Fitting a nanobody to a YopX domain protein from Gemella

The chemical problem at this site on the target, a YopX protein domain-containing protein from Gemella, was to cover a surface of mixed character. Aromatic and aliphatic side chains lay among charged groups and exposed backbone. A binder had to bury the greasy parts without leaving the polar ones short of partners.

Target sequence: MKYRAWLTNKFMMVNVDKVHFDTGVISYHTGIAAPKRSKCYKLMKSTGEYDSNGDEIYEGDILTDEGSFNHESWDYGIVECDDEEEFYINWKLEDYYEPLVNSDNYVIAGNVYKDSYLLEE

Starting nanobody: QVQLVESGGGLVQAGGSLRLSCTASGRSLDTYSVAWFRQAPGKEREFLATVNLLTGYTYYMDSVKGRFTISRDKGKNTVYLQMDSLKPEDTAVYYCTAQRPASTEYEYWGQGTQVTVSS

The two are predicted to dock like this:
Amino acid sequence: MKYRAWLTNKFMMVNVDKVHFDTGVISYHTGIAAPKRSKCYKLMKSTGEYDSNGDEIYEGDILTDEGSFNHESWDYGIVECDDEEEFYINWKLEDYYEPLVNSDNYVIAGNVYKDSYLLEE
Amino acid sequence: QVQLVESGGGLVQAGGSLRLSCTASGRSLDTYSVAWFRQAPGKEREFLATVNLLTGYTYYMDSVKGRFTISRDKGKNTVYLQMDSLKPEDTAVYYCTAQRPASTEYEYWGQGTQVTVSS
């Protein structure tokens, strides 16, 4: 399982090298530096699905379709994971959920951690 | 590859204004987030503001909100930082940087432009 993490004490995204489930610690690295560890994070699971640009979609990603770019307001969907490890899109303007399928119809606009400002009204 | 070049820095008196430019070459910034950072001597690099060019949304840190404004010229592949009501504590090297919305890290950085605000 691949993960990204938002480091809550550093306000930065990292790619996770290892999750130590027994201690709740993650290992990550930046550039070529030695691995670092953190307990202050929010995990984003990989969905195994890809957007229209070929970028891998993670839990907490913000999706939109390309048509939304030309509207006064845009609809966006947050990628969420249920208790059964199934991924859904929570569409905010239309206020409904759907399974994460046909993901190449969408584009990643950001994620709920590094781009939280996208979610403000 | 994207290459970023900052310009527009210089010496200005307190209360004055400057406009910084961040011009990209190699490819369009149309789907990138562009951010401004600064670094004063002896201090860590500080995030100031960003624009998500895919959505048009902007965000500013409280320290610069109301004084700094991001804008863009799509035809010139350029993002601007308008800095008003400058203070001596705004003295720093200013950097622009860009990342794709799906990326974890800022991928491209400019060389920086010096801003010096005198009393």

Residues are numbered sequentially along each chain, without an antibody numbering scheme. All structures and changes in binding described here were predicted by computation, and none was observed in an experiment.

In the starting model, the nanobody's CDR2 loop lay against the target's Phe69, Trp74, Ala109, Tyr117 and Leu118. Its CDR3 loop reached the target's Asp55 and the strands carrying Arg4, Met13, Asn15 and Ile108. At each step a script edited the best design so far, called the template, and the variant was compared with it.

Step 1 was S33I/G56I/Y57K. In CDR1, Ser33 had only grazed the target's Asp115. In CDR2, Gly56 had no consistent partner, while Tyr57 rested on the target's Tyr117 and Leu118. The variant was superior by the score and became the template. Ile33 brushed the target's Ala109, Lys114, Asp115 and Tyr117, and Ile56 still lacked a steady contact. Lys57 lay against Leu118 and hydrogen-bonded to the backbone of the target's Glu120. Lysine may have suited this spot because its carbon chain can cover a leucine while its tip reaches a polar partner, but the gain could not be assigned to any one edit.

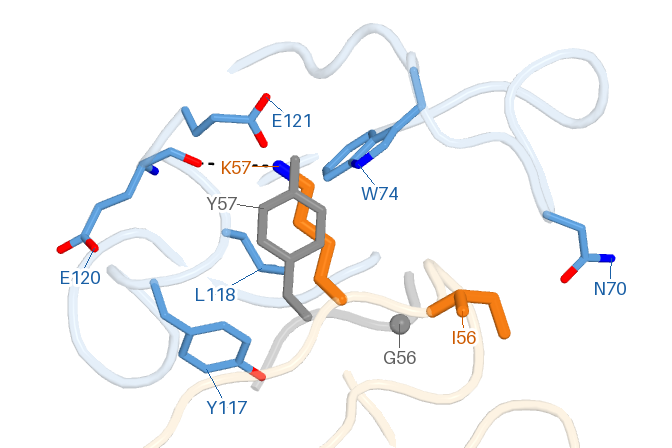
Y57K and G56I near the target's Trp74, Tyr117, Leu118 and Glu120, with old side chains in gray, new ones in orange and target residues in blue. In every panel, a dashed line is a polar contact in that particular model; only those that persist from model to model count as bonds in the text.

Step 2, R100N, replaced a CDR3 arginine that formed a salt bridge with the target's Asp55. By the score the two designs were about level, and the template was kept. The shorter, neutral Asn100 hardly reached Asp55. The salt bridge apparently contributed little on balance, perhaps because pairing charges near solvent repays little more than the cost of stripping away their water.

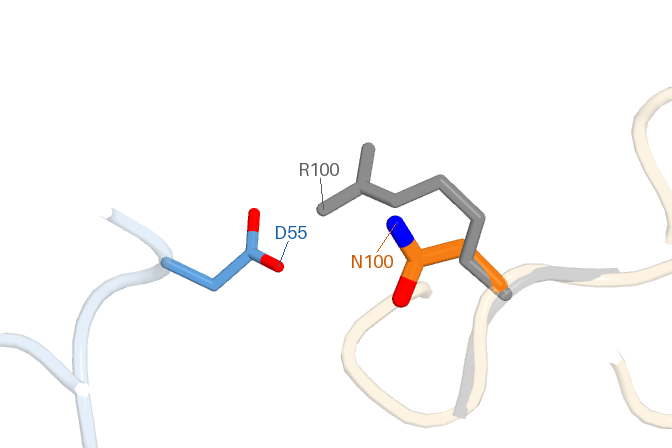
R100N beside the target's Asp55.

In step 3, T50M/L54E/Y59P changed CDR2 in three places. Thr50 and Tyr59 had both leaned on the target's Tyr117, and Leu54 on its Val107 and Ala109. The result was far inferior by the score and was dropped. The model could not place this nanobody reliably, so its contacts were unknown. A charge on a nonpolar patch, a longer side chain at 50 and a backbone-restricting proline were all plausible causes.

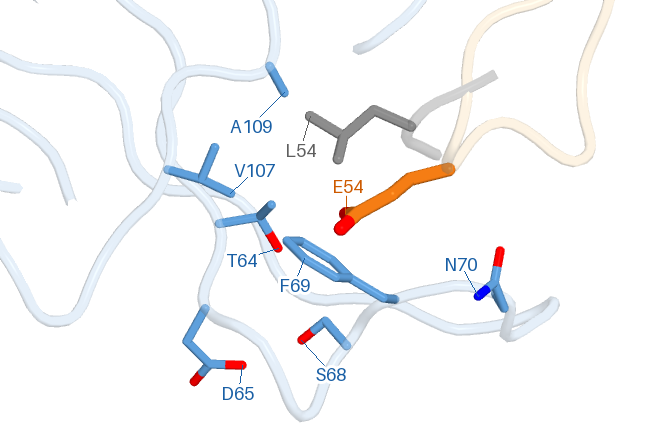
L54E, with the variant laid onto the earlier design's pose, near the target's Phe69, Val107 and Ala109.

Step 4 combined I33K/Y59N/R100K. Ile33 had lightly touched the target's Ala109, Lys114, Asp115 and Tyr117, Tyr59 had packed against Tyr117, and Arg100 had paired with Asp55. This variant, too, scored as far inferior, with no trustworthy binding arrangement. Since position 100 had tolerated asparagine, suspicion fell more on the other edits. Lys33 might have brought like charge near the target's Lys114, and Asn59 gave up an aromatic ring.

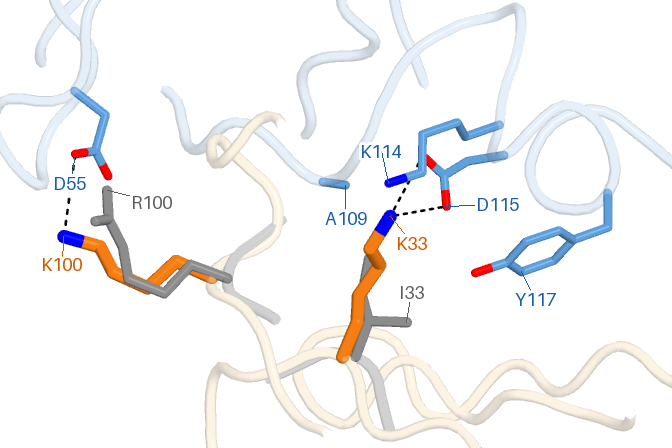
I33K and R100K with the target's Asp55, Lys114, Asp115 and Tyr117.

Step 5 was P101F alone. In CDR3, Pro101 sat on the target's Ala109, and its backbone accepted a hydrogen bond from the target's Lys114. The score judged the variant greatly inferior, and no dependable complex emerged. Proline is compact and restricts the backbone, so phenylalanine may have both crowded the target's strand and loosened the loop.

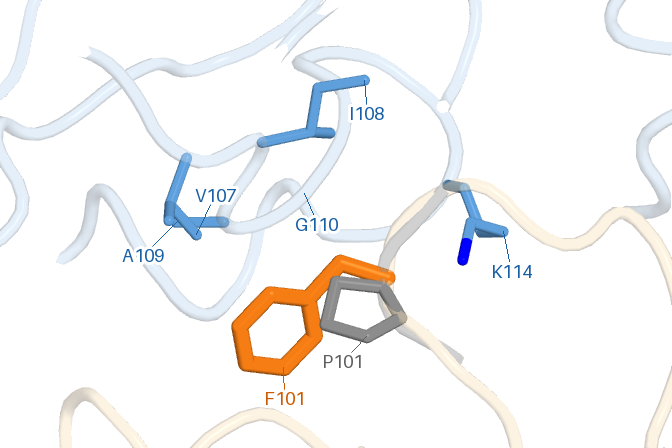
P101F near the target's Ile108, Ala109, Gly110 and Lys114.

In step 6, T104V altered a CDR3 threonine that lay on the target's Arg4 and Met13. The edit proved superior by the score and was carried into the template. Val104 kept those neighbors and also packed against the target's Val14. Valine has nearly the shape of threonine, with a methyl in place of the hydroxyl. The likely benefit was a better match to the methionine, the valine and the carbon chain of the arginine, with no new bulk to accommodate.

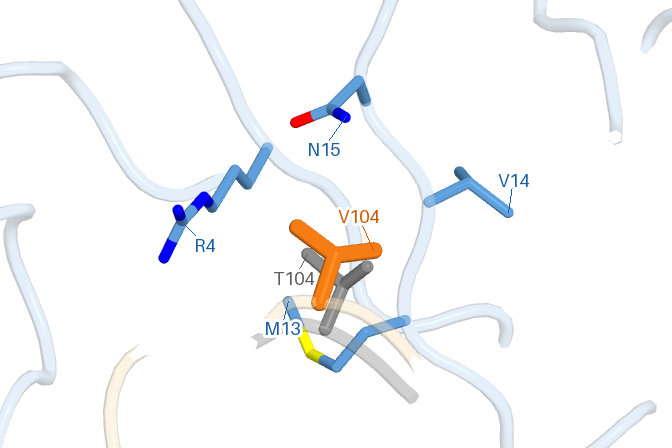
T104V against the target's Arg4, Met13, Val14 and Asn15.

Step 7 tried T50W, where Thr50 had packed against the target's Tyr117. By the score, the variant was far inferior to the template. Trp50 touched the target's Lys114 as well as Tyr117, and Val104 picked up the target's Asn15, but the nanobody's Asn52 lost contact with Leu118. The large indole may have pushed CDR2 out of its seat, so that the added contacts came with a poorer overall fit.

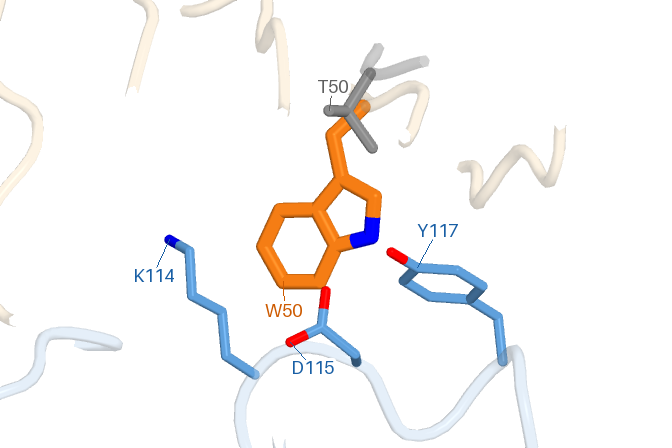
T50W near the target's Lys114, Asp115 and Tyr117.

Step 8, L54I, exchanged isomers at a position where leucine covered the target's Phe69, Val107 and Ala109. The score was essentially unchanged, so Leu54 stayed. Ile54 held Phe69 and Ala109 but not Val107, while the nanobody's Pro101 gained contact with the target's Ile108. This patch seemed to accept either branching pattern at the same size and hydrophobicity.

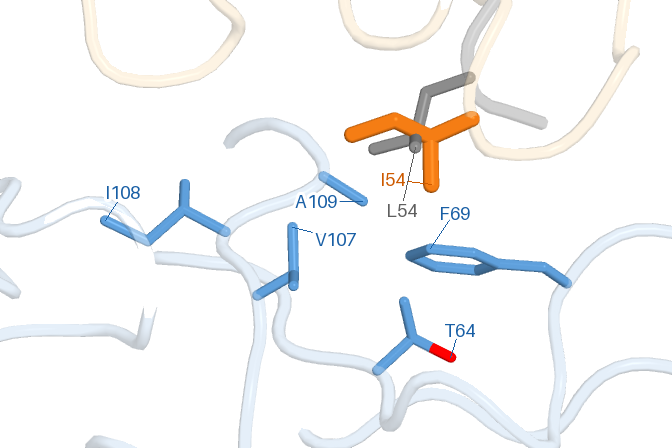
L54I among the target's Phe69, Val107, Ile108 and Ala109.

Step 9 was K57Y/Q99E/V104T. In the template, Lys57 lay along the target's Tyr117 and Leu118, Gln99 in CDR3 hydrogen-bonded to its Lys114, and Val104 covered its Arg4, Met13 and Val14. The combination was far inferior by the score, and its placement on the target was uncertain. Two edits restored starting residues, which may have undone earlier gains. Glu99 might have been expected to attract Lys114, but the target's Asp115 could have repelled it. These effects could not be separated.

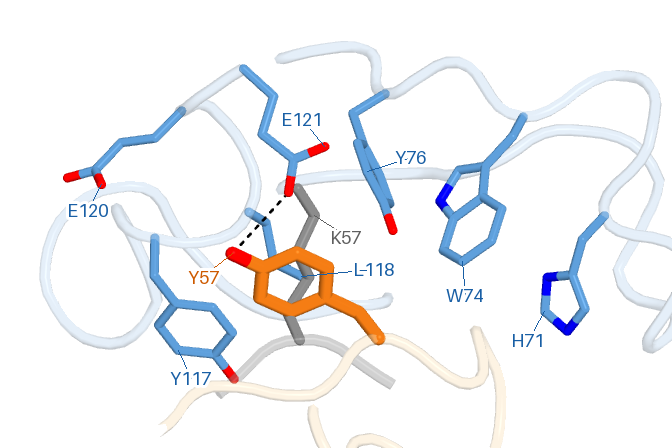
K57Y near the target's Trp74, Tyr117, Leu118 and Glu120.

Step 10 made the edit S103K in CDR3, where serine had only skimmed the target's Lys114. The score rated it inferior, and it was set aside. Lys103 made equally faint contact, and the hydrogen bond between the nanobody's Pro101 backbone and Lys114 disappeared. Repulsion between the lysines may have disturbed that bond without supplying a useful interaction in return.

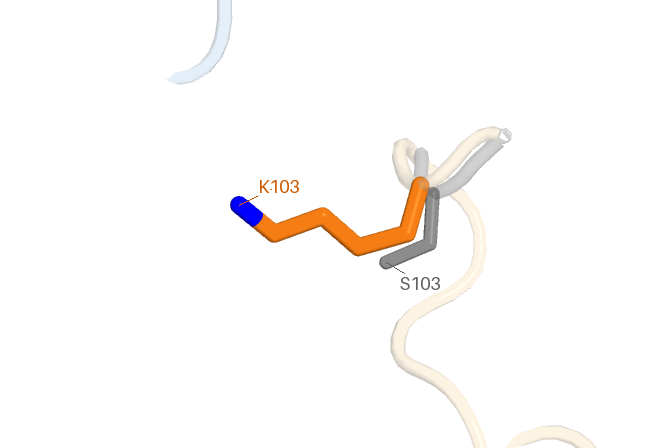
S103K, with no target residue close enough to be drawn.

Step 11 introduced N52L/L54F/A102V. Asn52 had hydrogen-bonded to the backbone of the target's Ala109 and packed against Tyr117 and Leu118, while Leu54 covered Phe69, Val107 and Ala109. Ala102 had made a backbone hydrogen bond to the target's Arg4 and touched Asp55 and Ile108. The variant was far inferior by the score. Leu52 and Val102 retained some packing, but the hydrogen bonds at both positions were gone. Phe54 kept Val107 and otherwise shifted to the target's Thr64, Glu66 and Trp74. The nanobody's Thr55 also lost Leu118, and Arg100 lost its salt bridge. Together, the larger nonpolar side chains probably displaced both loops.

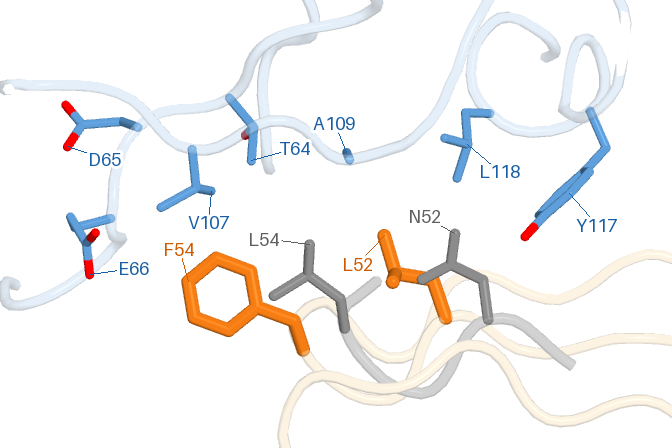
L54F and N52L near the target's Thr64, Glu66, Val107, Ala109 and Leu118.

In step 12, N52Y/T55S/S103T again changed Asn52, the partner of the target's Ala109 backbone. Thr55 had rested on the target's Trp74 and Leu118, and Ser103 had grazed its Lys114. The score placed this design far below the template, as another inferior variant. Tyr52 touched Ala109 and Leu118 without the hydrogen bond. Ser55 kept Trp74 and hydrogen-bonded to the target's Tyr76, while Thr103 faintly touched Arg4. Leu54 lost Ala109, and Pro101 lost its bond to Lys114. Removing Asn52 was a plausible cause, although it was never tested alone.

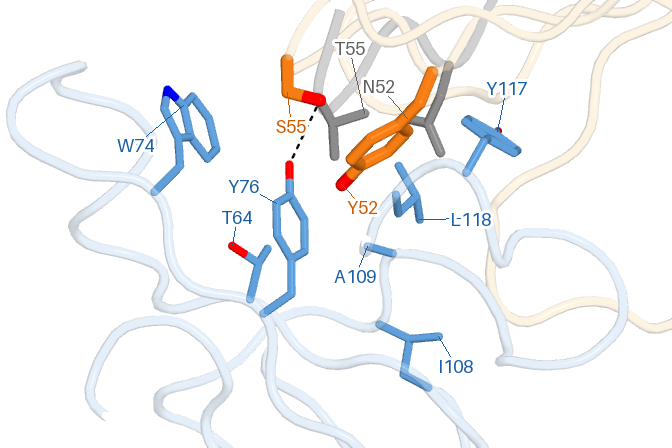
N52Y and T55S near the target's Trp74, Tyr76, Ala109 and Leu118.

Step 13 was T55A, at the CDR2 threonine that touched the target's Trp74 and Leu118. Alanine was superior by the score, and this variant became the template. Ala55 packed only against Trp74, so the contacts alone did not explain the gain. A methyl group may have been enough to meet the indole, while sparing the cost of partly burying a hydroxyl.

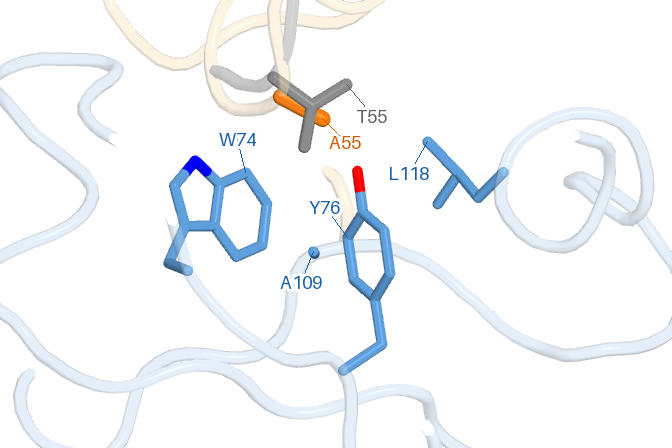
T55A beside the target's Trp74, Tyr76 and Leu118.

Step 14 applied T50V/P101K/A102V. Thr50 had contacted the target's Tyr117, Pro101 its Ala109 and Lys114, and Ala102 its Arg4, Asp55 and Ile108. The variant came out far inferior by the score, and the model settled on no credible pose. Losing the proline was consistent with step 5, and Val102 may have been too bulky, but no single edit could be blamed.

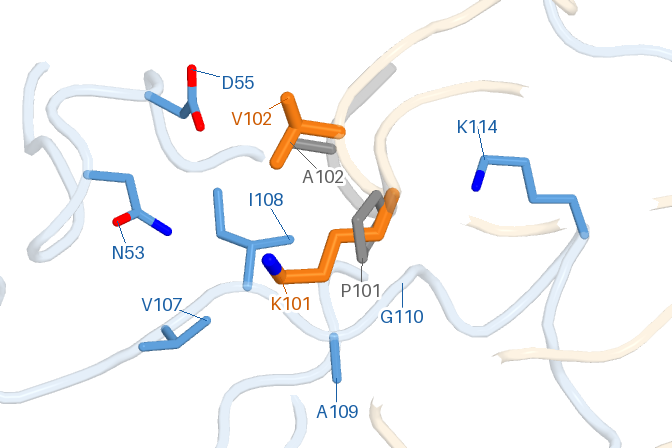
P101K and A102V near the target's Asp55, Ile108, Ala109 and Lys114.

Step 15, L54A, shortened the side chain that covered the target's Phe69, Val107 and Ala109. By the score, the result was greatly inferior. Ala54 lost that packing and made a backbone hydrogen bond to the target's His71 instead. The nanobody's Asn52 also left Leu118, and Ala55 left Trp74. Since isoleucine had been tolerated, a medium-sized hydrophobic side chain probably filled this patch and held the neighboring residues in place.

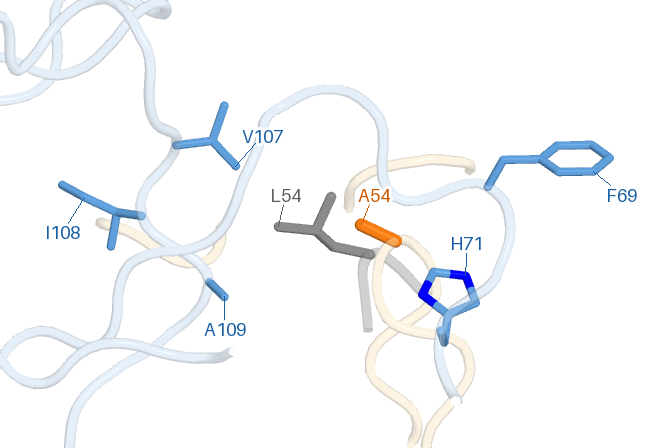
L54A near the target's Phe69, His71, Val107 and Ala109.

Step 16, A55S, added a hydroxyl to the alanine that packed against the target's Trp74. Small as the edit was, the score found it far inferior, and Ala55 was retained. Ser55 only brushed the target's Trp74, Tyr76 and Leu118. Lys57 gained a hydrogen bond to the Leu118 backbone, but Asn52 lost one to the target's Tyr117. The position seemed to favor a methyl group, which alanine offered alone, threonine offered alongside a hydroxyl, and serine lacked.

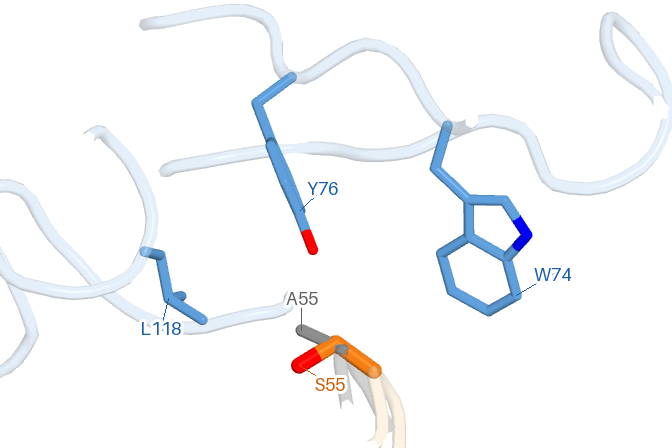
A55S beside the target's Trp74, Tyr76 and Leu118.

The best design overall was the template from step 13, carrying S33I/T55A/G56I/Y57K/T104V. It was far superior to the starting nanobody by the score, and its interface was predicted with confidence. In that model Ile56 packed against the target's His71, and Lys57 against Tyr117 and Leu118.

Final nanobody: QVQLVESGGGLVQAGGSLRLSCTASGRSLDTYIVAWFRQAPGKEREFLATVNLLAIKTYYMDSVKGRFTISRDKGKNTVYLQMDSLKPEDTAVYYCTAQRPASVEYEYWGQGTQVTVSS

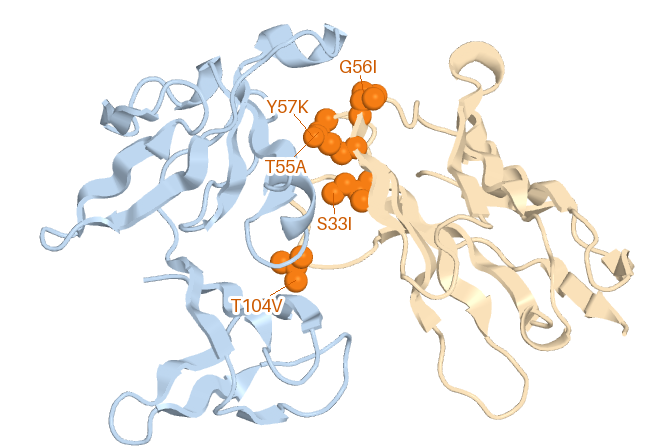
The whole final complex, with the target in pale blue, the nanobody in pale orange and the side chains that differ from the start as orange spheres.

For this target, the predictions favored closely sized nonpolar side chains around a preserved set of hydrogen bonds. In CDR2, that meant leucine or isoleucine at 54 for the target's Phe69 and Ala109, alanine at 55 for its Trp74, and a modest residue such as threonine at 50 for its Tyr117. Asn52, bonded to the Ala109 backbone, and Tyr59, against Tyr117, appeared worth keeping, though both were changed only in combinations. Ile33, Ile56 and Lys57 were likewise supported only as a group.

In CDR3, the predictions favored proline at 101 over the target's Ala109 and valine at 104 against its Arg4, Met13 and Val14, with Ala102 keeping its backbone bond to Arg4. The Arg100 salt bridge appeared dispensable. The changes to avoid were large aromatics at 50 or 101, a shortened side chain at 54, serine at 55 and lysine at 103 near the target's Lys114.